Designing a minibinder against a Streptomyces STAS domain-containing protein

The target is a STAS domain-containing protein from Streptomyces, or possibly one domain of it: MKDDRQSRPTDIPPGMTVLRLRGDLDFEDATSMAEAVRGALGENPSVLAVDVSSVTFADSSMLRVLVETQQHMEDRAGVMVLVGPITPPMRRLLEITATDQLFTIAEDMSQATTVRWPRGAPEDQHRER

The starting binder is: MTEEERRKRRIKKILLFAALLLIELIRRRRRRGMRRAERRAERLYRYLEDTPPDEIDYDEVIERIREIIREIIR

Computed backbone of the complex, before any changes:
Amino acid sequence: MKDDRQSRPTDIPPGMTVLRLRGDLDFEDATSMAEAVRGALGENPSVLAVDVSSVTFADSSMLRVLVETQQHMEDRAGVMVLVGPITPPMRRLLEITATDQLFTIAEDMSQATTVRWPRGAPEDQHRER
Amino acid sequence: MTEEERRKRRIKKILLFAALLLIELIRRRRRRGMRRAERRAERLYRYLEDTPPDEIDYDEVIERIREIIREIIR
Repeated sequence: MKDDRQSRPTDIPPGMTVLRLRGDLDFEDATSMAEAVRGALGENPSVLAVDVSSVTFADSSMLRVLVETQQHMEDRAGVMVLVGPITPPMRRLLEITATDQLFTIAEDMSQATTVRWPRGAPEDQHRER
Repeated sequence: MTEEERRKRRIKKILLFAALLLIELIRRRRRRGMRRAERRAERLYRYLEDTPPDEIDYDEVIERIREIIREIIR
């Protein structure tokens, strides 16, 4: 009855690349993560969806890779979207560093694939200052 | 060393890393008007470096990080 393939990446919009991360992501795994990110960026996506819903450990090395990846997407006028549900260790890392506001976050993959994400900025194209 | 002291040392290391990351991010952007954000991030780094974990005002640090990030993503 359950159809895992139906509720997963089979409905990926054009221009979106999905990168799934899972397990313990620590300093030793940061190089592998960076390589996976580089491969995903090579597809020239306008939206890079990074699925963190299965991450069981996260540290500062992961945060660095995510921030660098987001900067790269912004440089090409795209967007990086972190796809939840955000796990407790990931949430703790983002809260401790106050970097949650740096990222565009989707509640789950369904939202990530159905919402039109704004380019270049998380949510607000108009700046007042 | 107590568990609380150990935790605060770990949190301070994470915050130091976050401050360095902000400095790097600001420098990569190279936009006009980023010098203020850079100086604020550098002052934050120095404050964290020079302040023992038990004396750090964590709420204030979080607020300063938020302000710097808002300037970066503006």

All structures and binding outcomes here are computed, and none is measured in an experiment.

How does a binder with L to F at position 21 and R to L at position 29 stack up against the starting design? It is predicted to fall far behind. Binder L21 rests against target L63 and R64, while binder R29 hydrogen-bonds to target Q71 and forms a salt bridge with E74. The variant has no reliable docked structure. A bulky ring may crowd the first site, and leucine cannot make polar bonds at the second. The starting design remains the current lead.

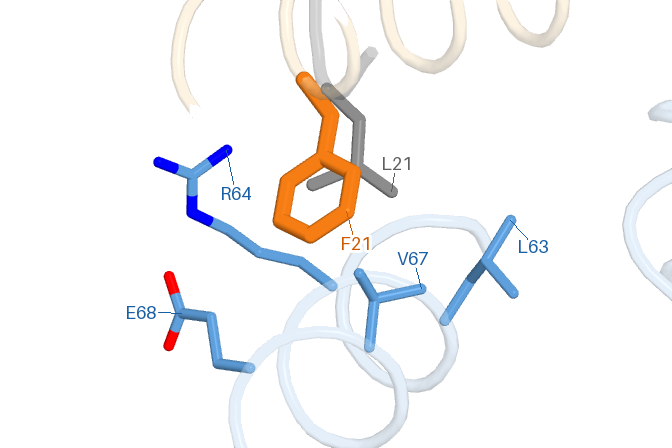
L to F at position 21 is overlaid on the earlier pose, with the old side chain gray, the new one orange and target L63, R64, V67 and E68 blue. In every panel, a dashed line is a polar contact in that particular model; the description keeps to bonds found in a majority of the models.

With R to E at position 29 and R to A at position 74, does the binder hold the target more tightly? No, far less tightly in the prediction, and it cannot be placed with confidence. Glutamate at 29 would face the like charge of target E74, a plausible cause. Binder R74 only brushes target R127, but its replacement is not tested separately. Neither is kept.

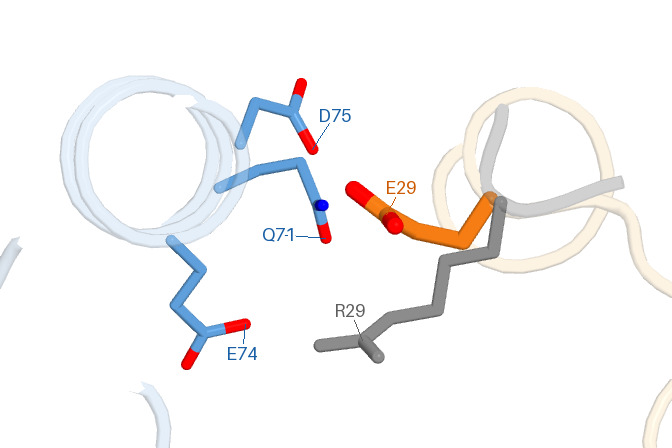
R to E at position 29 is overlaid on the earlier pose near target Q71, E74 and D75.

Would you expect R to D at position 7 to loosen the binder's hold? No, the predicted hold is about the same. Neither side chain makes a lasting contact with the target, which probably explains why reversing the charge matters so little. The current lead stays.

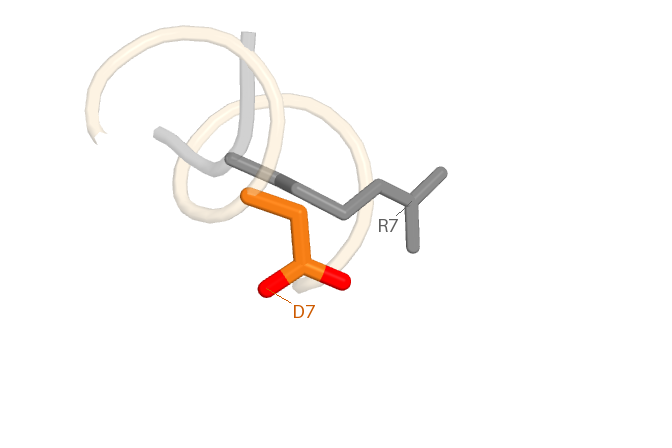
R to D at position 7 is shown, with no target residue close enough to draw.

How do E to Y at position 24 and R to D at position 66 alter the interaction? They greatly diminish it in the model, leaving no dependable pose. Binder E24 pairs with target R64, though it also lies near the like charge of E68, and binder R66 leans on target Q101. Tyrosine cannot supply that salt bridge, and aspartate is short and oppositely charged to arginine. Either could be responsible, and both are dropped.

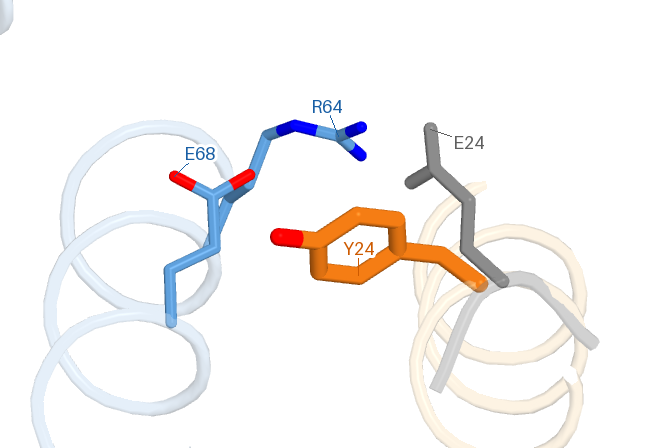
E to Y at position 24 is overlaid on the earlier pose beside target R64 and E68.

Can a variant with R to L at position 29 and R to A at position 74 out-bind the current lead? No, it is predicted to fall far short, with its placement uncertain. Leucine cannot reproduce the bonds from binder R29 to target Q71 and E74. Every round that changes position 29 so far also changes something else, so these results do not establish that arginine is required. The starting design stands.

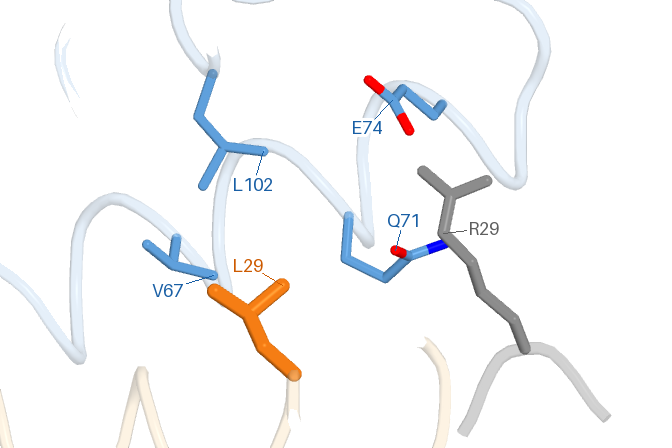
R to L at position 29 is overlaid on the earlier pose among target V67, Q71, E74 and L102.

True or false: L to G at position 15 with L to Y at position 25 makes a weaker binder? True, a far weaker one by prediction, with no convincing docked arrangement. Binder L15 covers target I96, and binder L25 fits against target V67, Q71 and L102. Glycine removes a side chain and tends to destabilize helices, while tyrosine may be too large for its space. The pair is discarded.

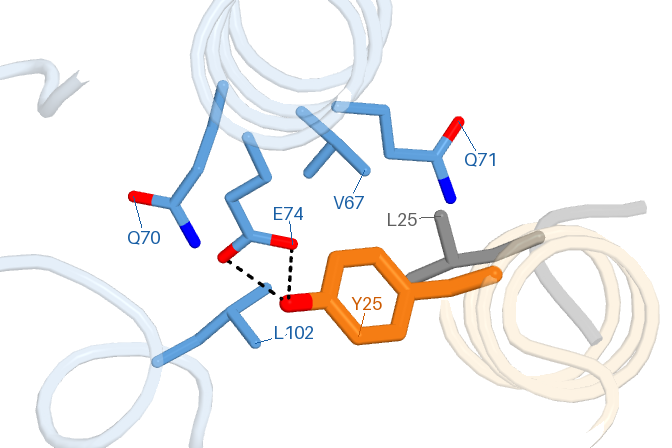
L to Y at position 25 is shown with target V67, Q70, Q71, E74 and L102.

How does R to Q at position 29, together with I to S at position 62, compare with the current lead? It comes out ahead in predicted binding. Binder Q29 gives up arginine's bonds and only grazes target Q71, so the salt bridge with target E74 is evidently dispensable here. Binder S62 touches target A98 more lightly than isoleucine does, and binder R66 now settles against A98. These mostly reduced contacts do not explain the gain. The variant becomes the current lead.

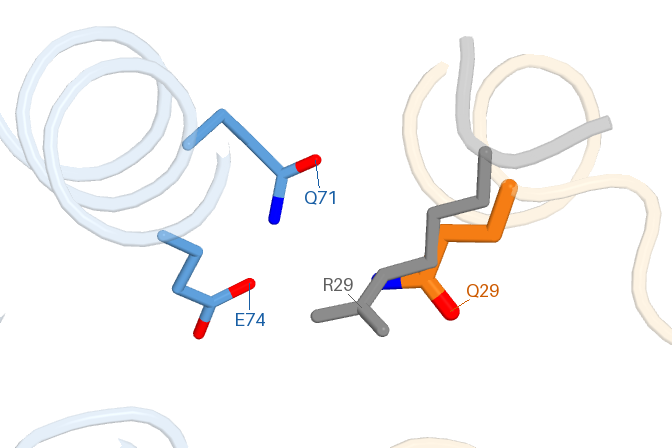
R to Q at position 29 is shown beside target Q71 and E74.

Does R to E at position 66 give tighter binding than the current lead? No, predicted binding is far looser, and no trustworthy pose emerges. In the current lead, binder R66 lies against target A98 and forms a salt bridge with D100. Glutamate would turn that attraction into repulsion, which may also bear on the earlier result with aspartate. Arginine stays.

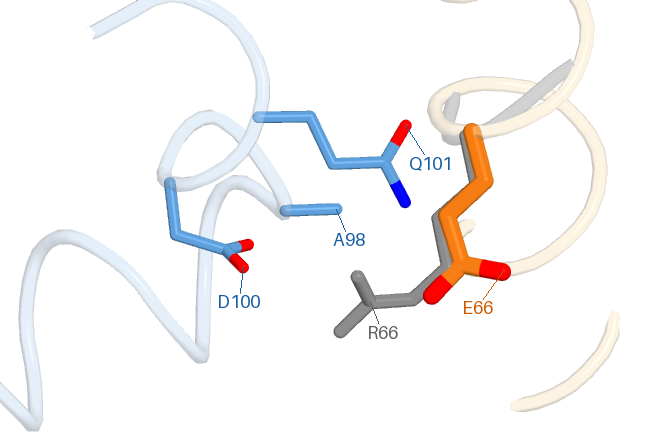
R to E at position 66 is overlaid on the earlier pose near target A98, D100 and Q101.

Would you expect F to E at position 17 to loosen the binder's grip? No, it is predicted to tighten it greatly. Binder F17 lies across target S60 and R64. Glutamate keeps contact with S60 and adds a hydrogen bond to it, and its negative charge should suit the nearby arginine. This patch seems to prefer a polar partner to a hydrophobic ring. The replacement joins the current lead.

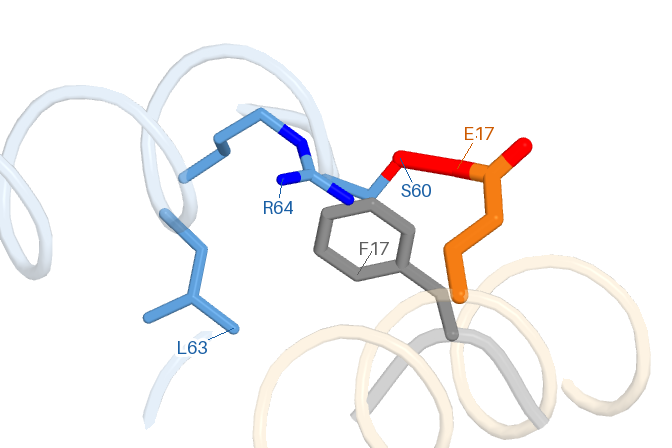
F to E at position 17 is shown with target S60, L63 and R64.

What do R to M at position 31 and I to V at position 65 do to the interaction? They sharply diminish the computed binding. Binder I65 reaches both target T97 and A98, whereas the shorter valine reaches only A98. Binder R31 has just a glancing contact with target H126, which methionine loses. The lost packing on T97 is the likelier cause, though the round does not isolate it. Neither replacement is retained.

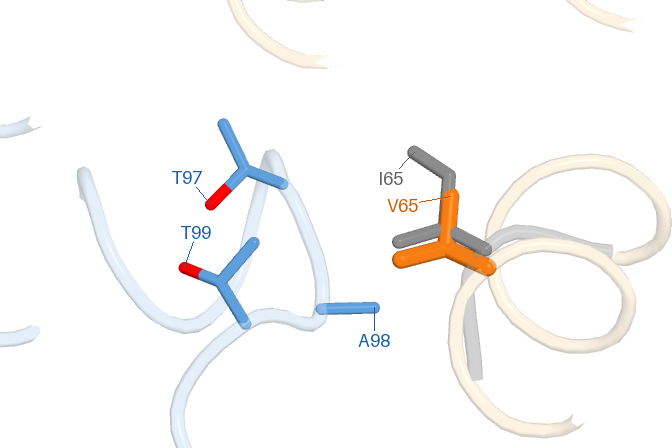
I to V at position 65 is shown against target T97, A98 and T99.

Can L to M at position 20 with R to E at position 74 beat the current lead? No, the prediction is roughly a tie. Leucine and methionine at 20 both just skim target R64. Binder R74 brushes target H126 and R129, and glutamate makes no stable contact. Both positions appear peripheral, and the current lead is unchanged.

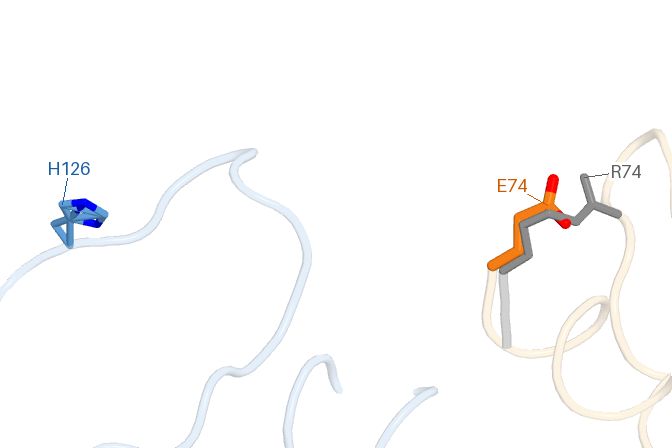
R to E at position 74 is shown near target H126.

True or false: E to L at position 17 weakens binding? True, and the predicted loss is large. Leucine still sits against target S60 but cannot hydrogen-bond to it. With phenylalanine also inferior to glutamate, simply covering this spot appears insufficient, and the hydrogen bond, the charge or both seem to matter. Binder E17 is kept.

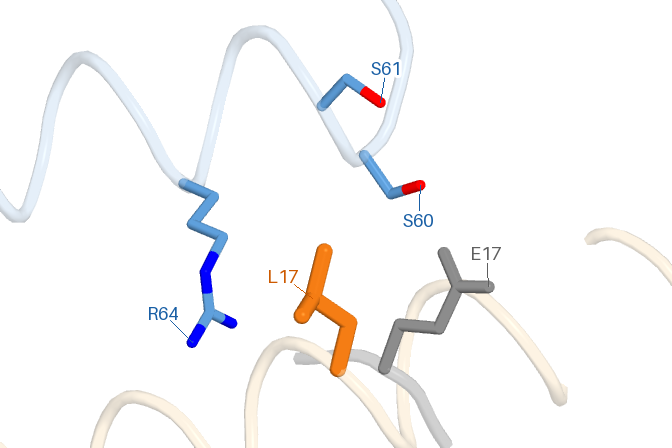
E to L at position 17 is shown with target S60, S61 and R64.

Where does a variant with L to Q at position 15 and S to T at position 62 stand against the current lead? Ahead of it, according to the prediction. Binder L15 packs against target I96, and binder S62 lightly touches target E95 and A98. Their successors, Q15 and T62, each hydrogen-bond to the backbone of I96. Binder I14 also gains contact with target L93, while binder I65 loses A98. The new bonds plausibly anchor both binder helices to one target residue, though neither replacement can take sole credit. Both enter the current lead.

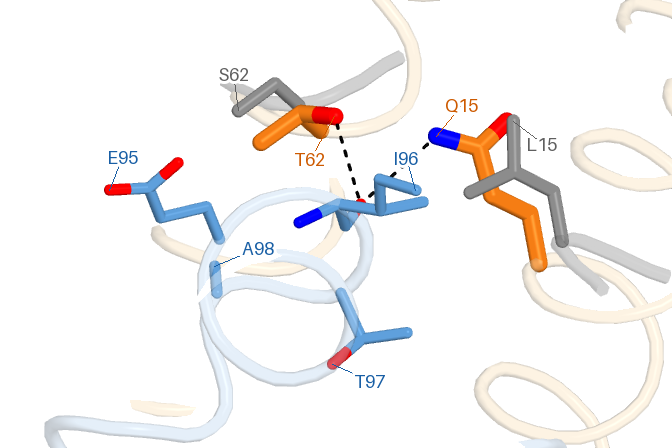
S to T at position 62 and L to Q at position 15 are shown around target E95, I96, T97 and A98.

Do R to M at position 66 and E to R at position 71 make the binder cling more tightly? No, about as tightly in the model. Binder R66 now contacts target A98 and Q101, and methionine preserves the A98 contact. Binder position 71 has no steady partner either way. A long neutral side chain thus seems acceptable at 66, suggesting that the acidic replacements suffer from their charge more than from losing arginine. The current lead stays.

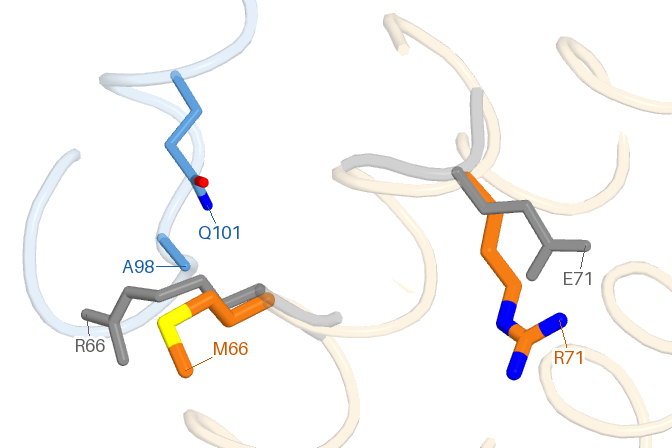
R to M at position 66 and E to R at position 71 are shown, with target A98 and Q101.

Would R to D at position 7 loosen the hold of the current lead? No, the computed hold barely shifts. Binder R7 has no lasting partner, whereas aspartate this time forms a salt bridge with target R92. Exposed ion pairs compete with water and often contribute little, which may be the case here. The replacement is not adopted.

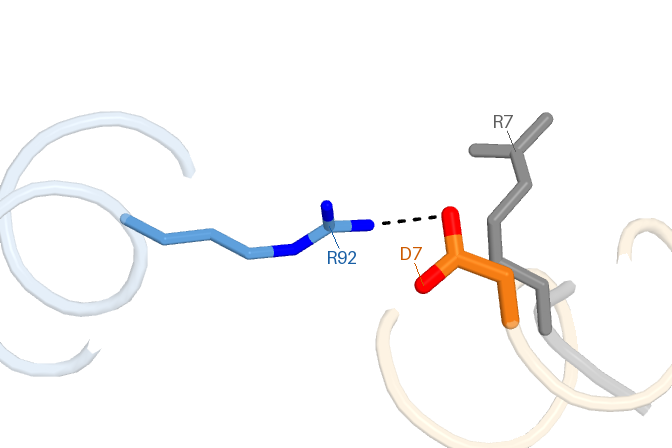
R to D at position 7 is shown beside target R92.

How do Q to L at position 15 and R to A at position 31 change the interaction? It is predicted to be much diminished. Leucine trades the hydrogen bond from binder Q15 to the target I96 backbone for packing on T97, and binder I65 regains target A98. Neither side chain at 31 holds a contact, so the missing hydrogen bond is the natural suspect, although an indirect effect of alanine remains possible. Both replacements are set aside.

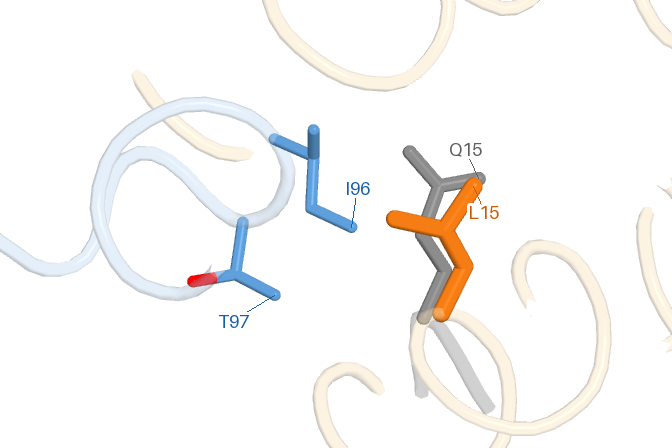
Q to L at position 15 is shown with target I96 and T97.

The best design carries Q15, E17, Q29 and T62, and is predicted to bind far better than the start, with a confidently modelled interface: MTEEERRKRRIKKIQLEAALLLIELIRRQRRRGMRRAERRAERLYRYLEDTPPDEIDYDEVTERIREIIREIIR

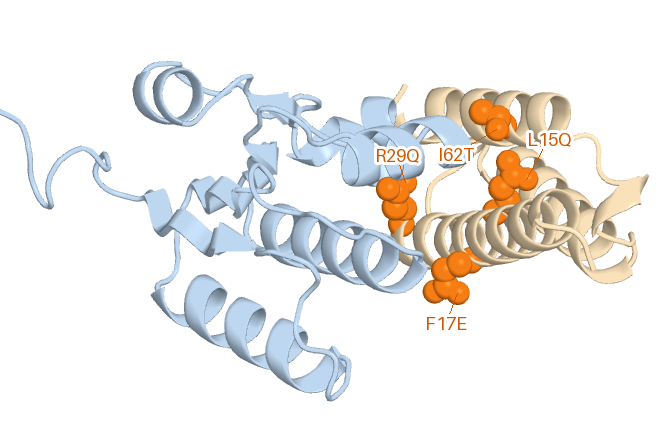
The whole final complex shows the target in pale blue, the binder in pale orange and the side chains that differ from the start as orange spheres.

For this target, the predictions favor a hydrophobic center bordered by well-placed polar groups. Binder I11, I14 and A18 cover target L93, I96 and T97. Binder L21 and L25 meet the target helix bearing L63, R64, V67 and Q71, while binder I65 and I69 cover target T97, T99, Q101 and L102. The clearest single gain is glutamate at binder position 17, which in the final model touches target S60 and joins binder E24 in forming salt bridges with R64. Hydrogen-bond donors at 15 and 62 suit the backbone of target I96. A long, non-acidic side chain at 66 suits target A98, with binder R70 bonding to Q101 nearby, and neutral, polar glutamine serves at 29.

The predictions most clearly disfavor hydrophobic residues at binder position 17 and negative charge at 66. Paired replacements also argue, less firmly, against aromatics at 21, 24 and 25, leucine or glutamate at 29, leucine or glycine at 15, and a shorter side chain at 65. The replacements tried at 7, 20, 71 and 74 offer no predicted gain.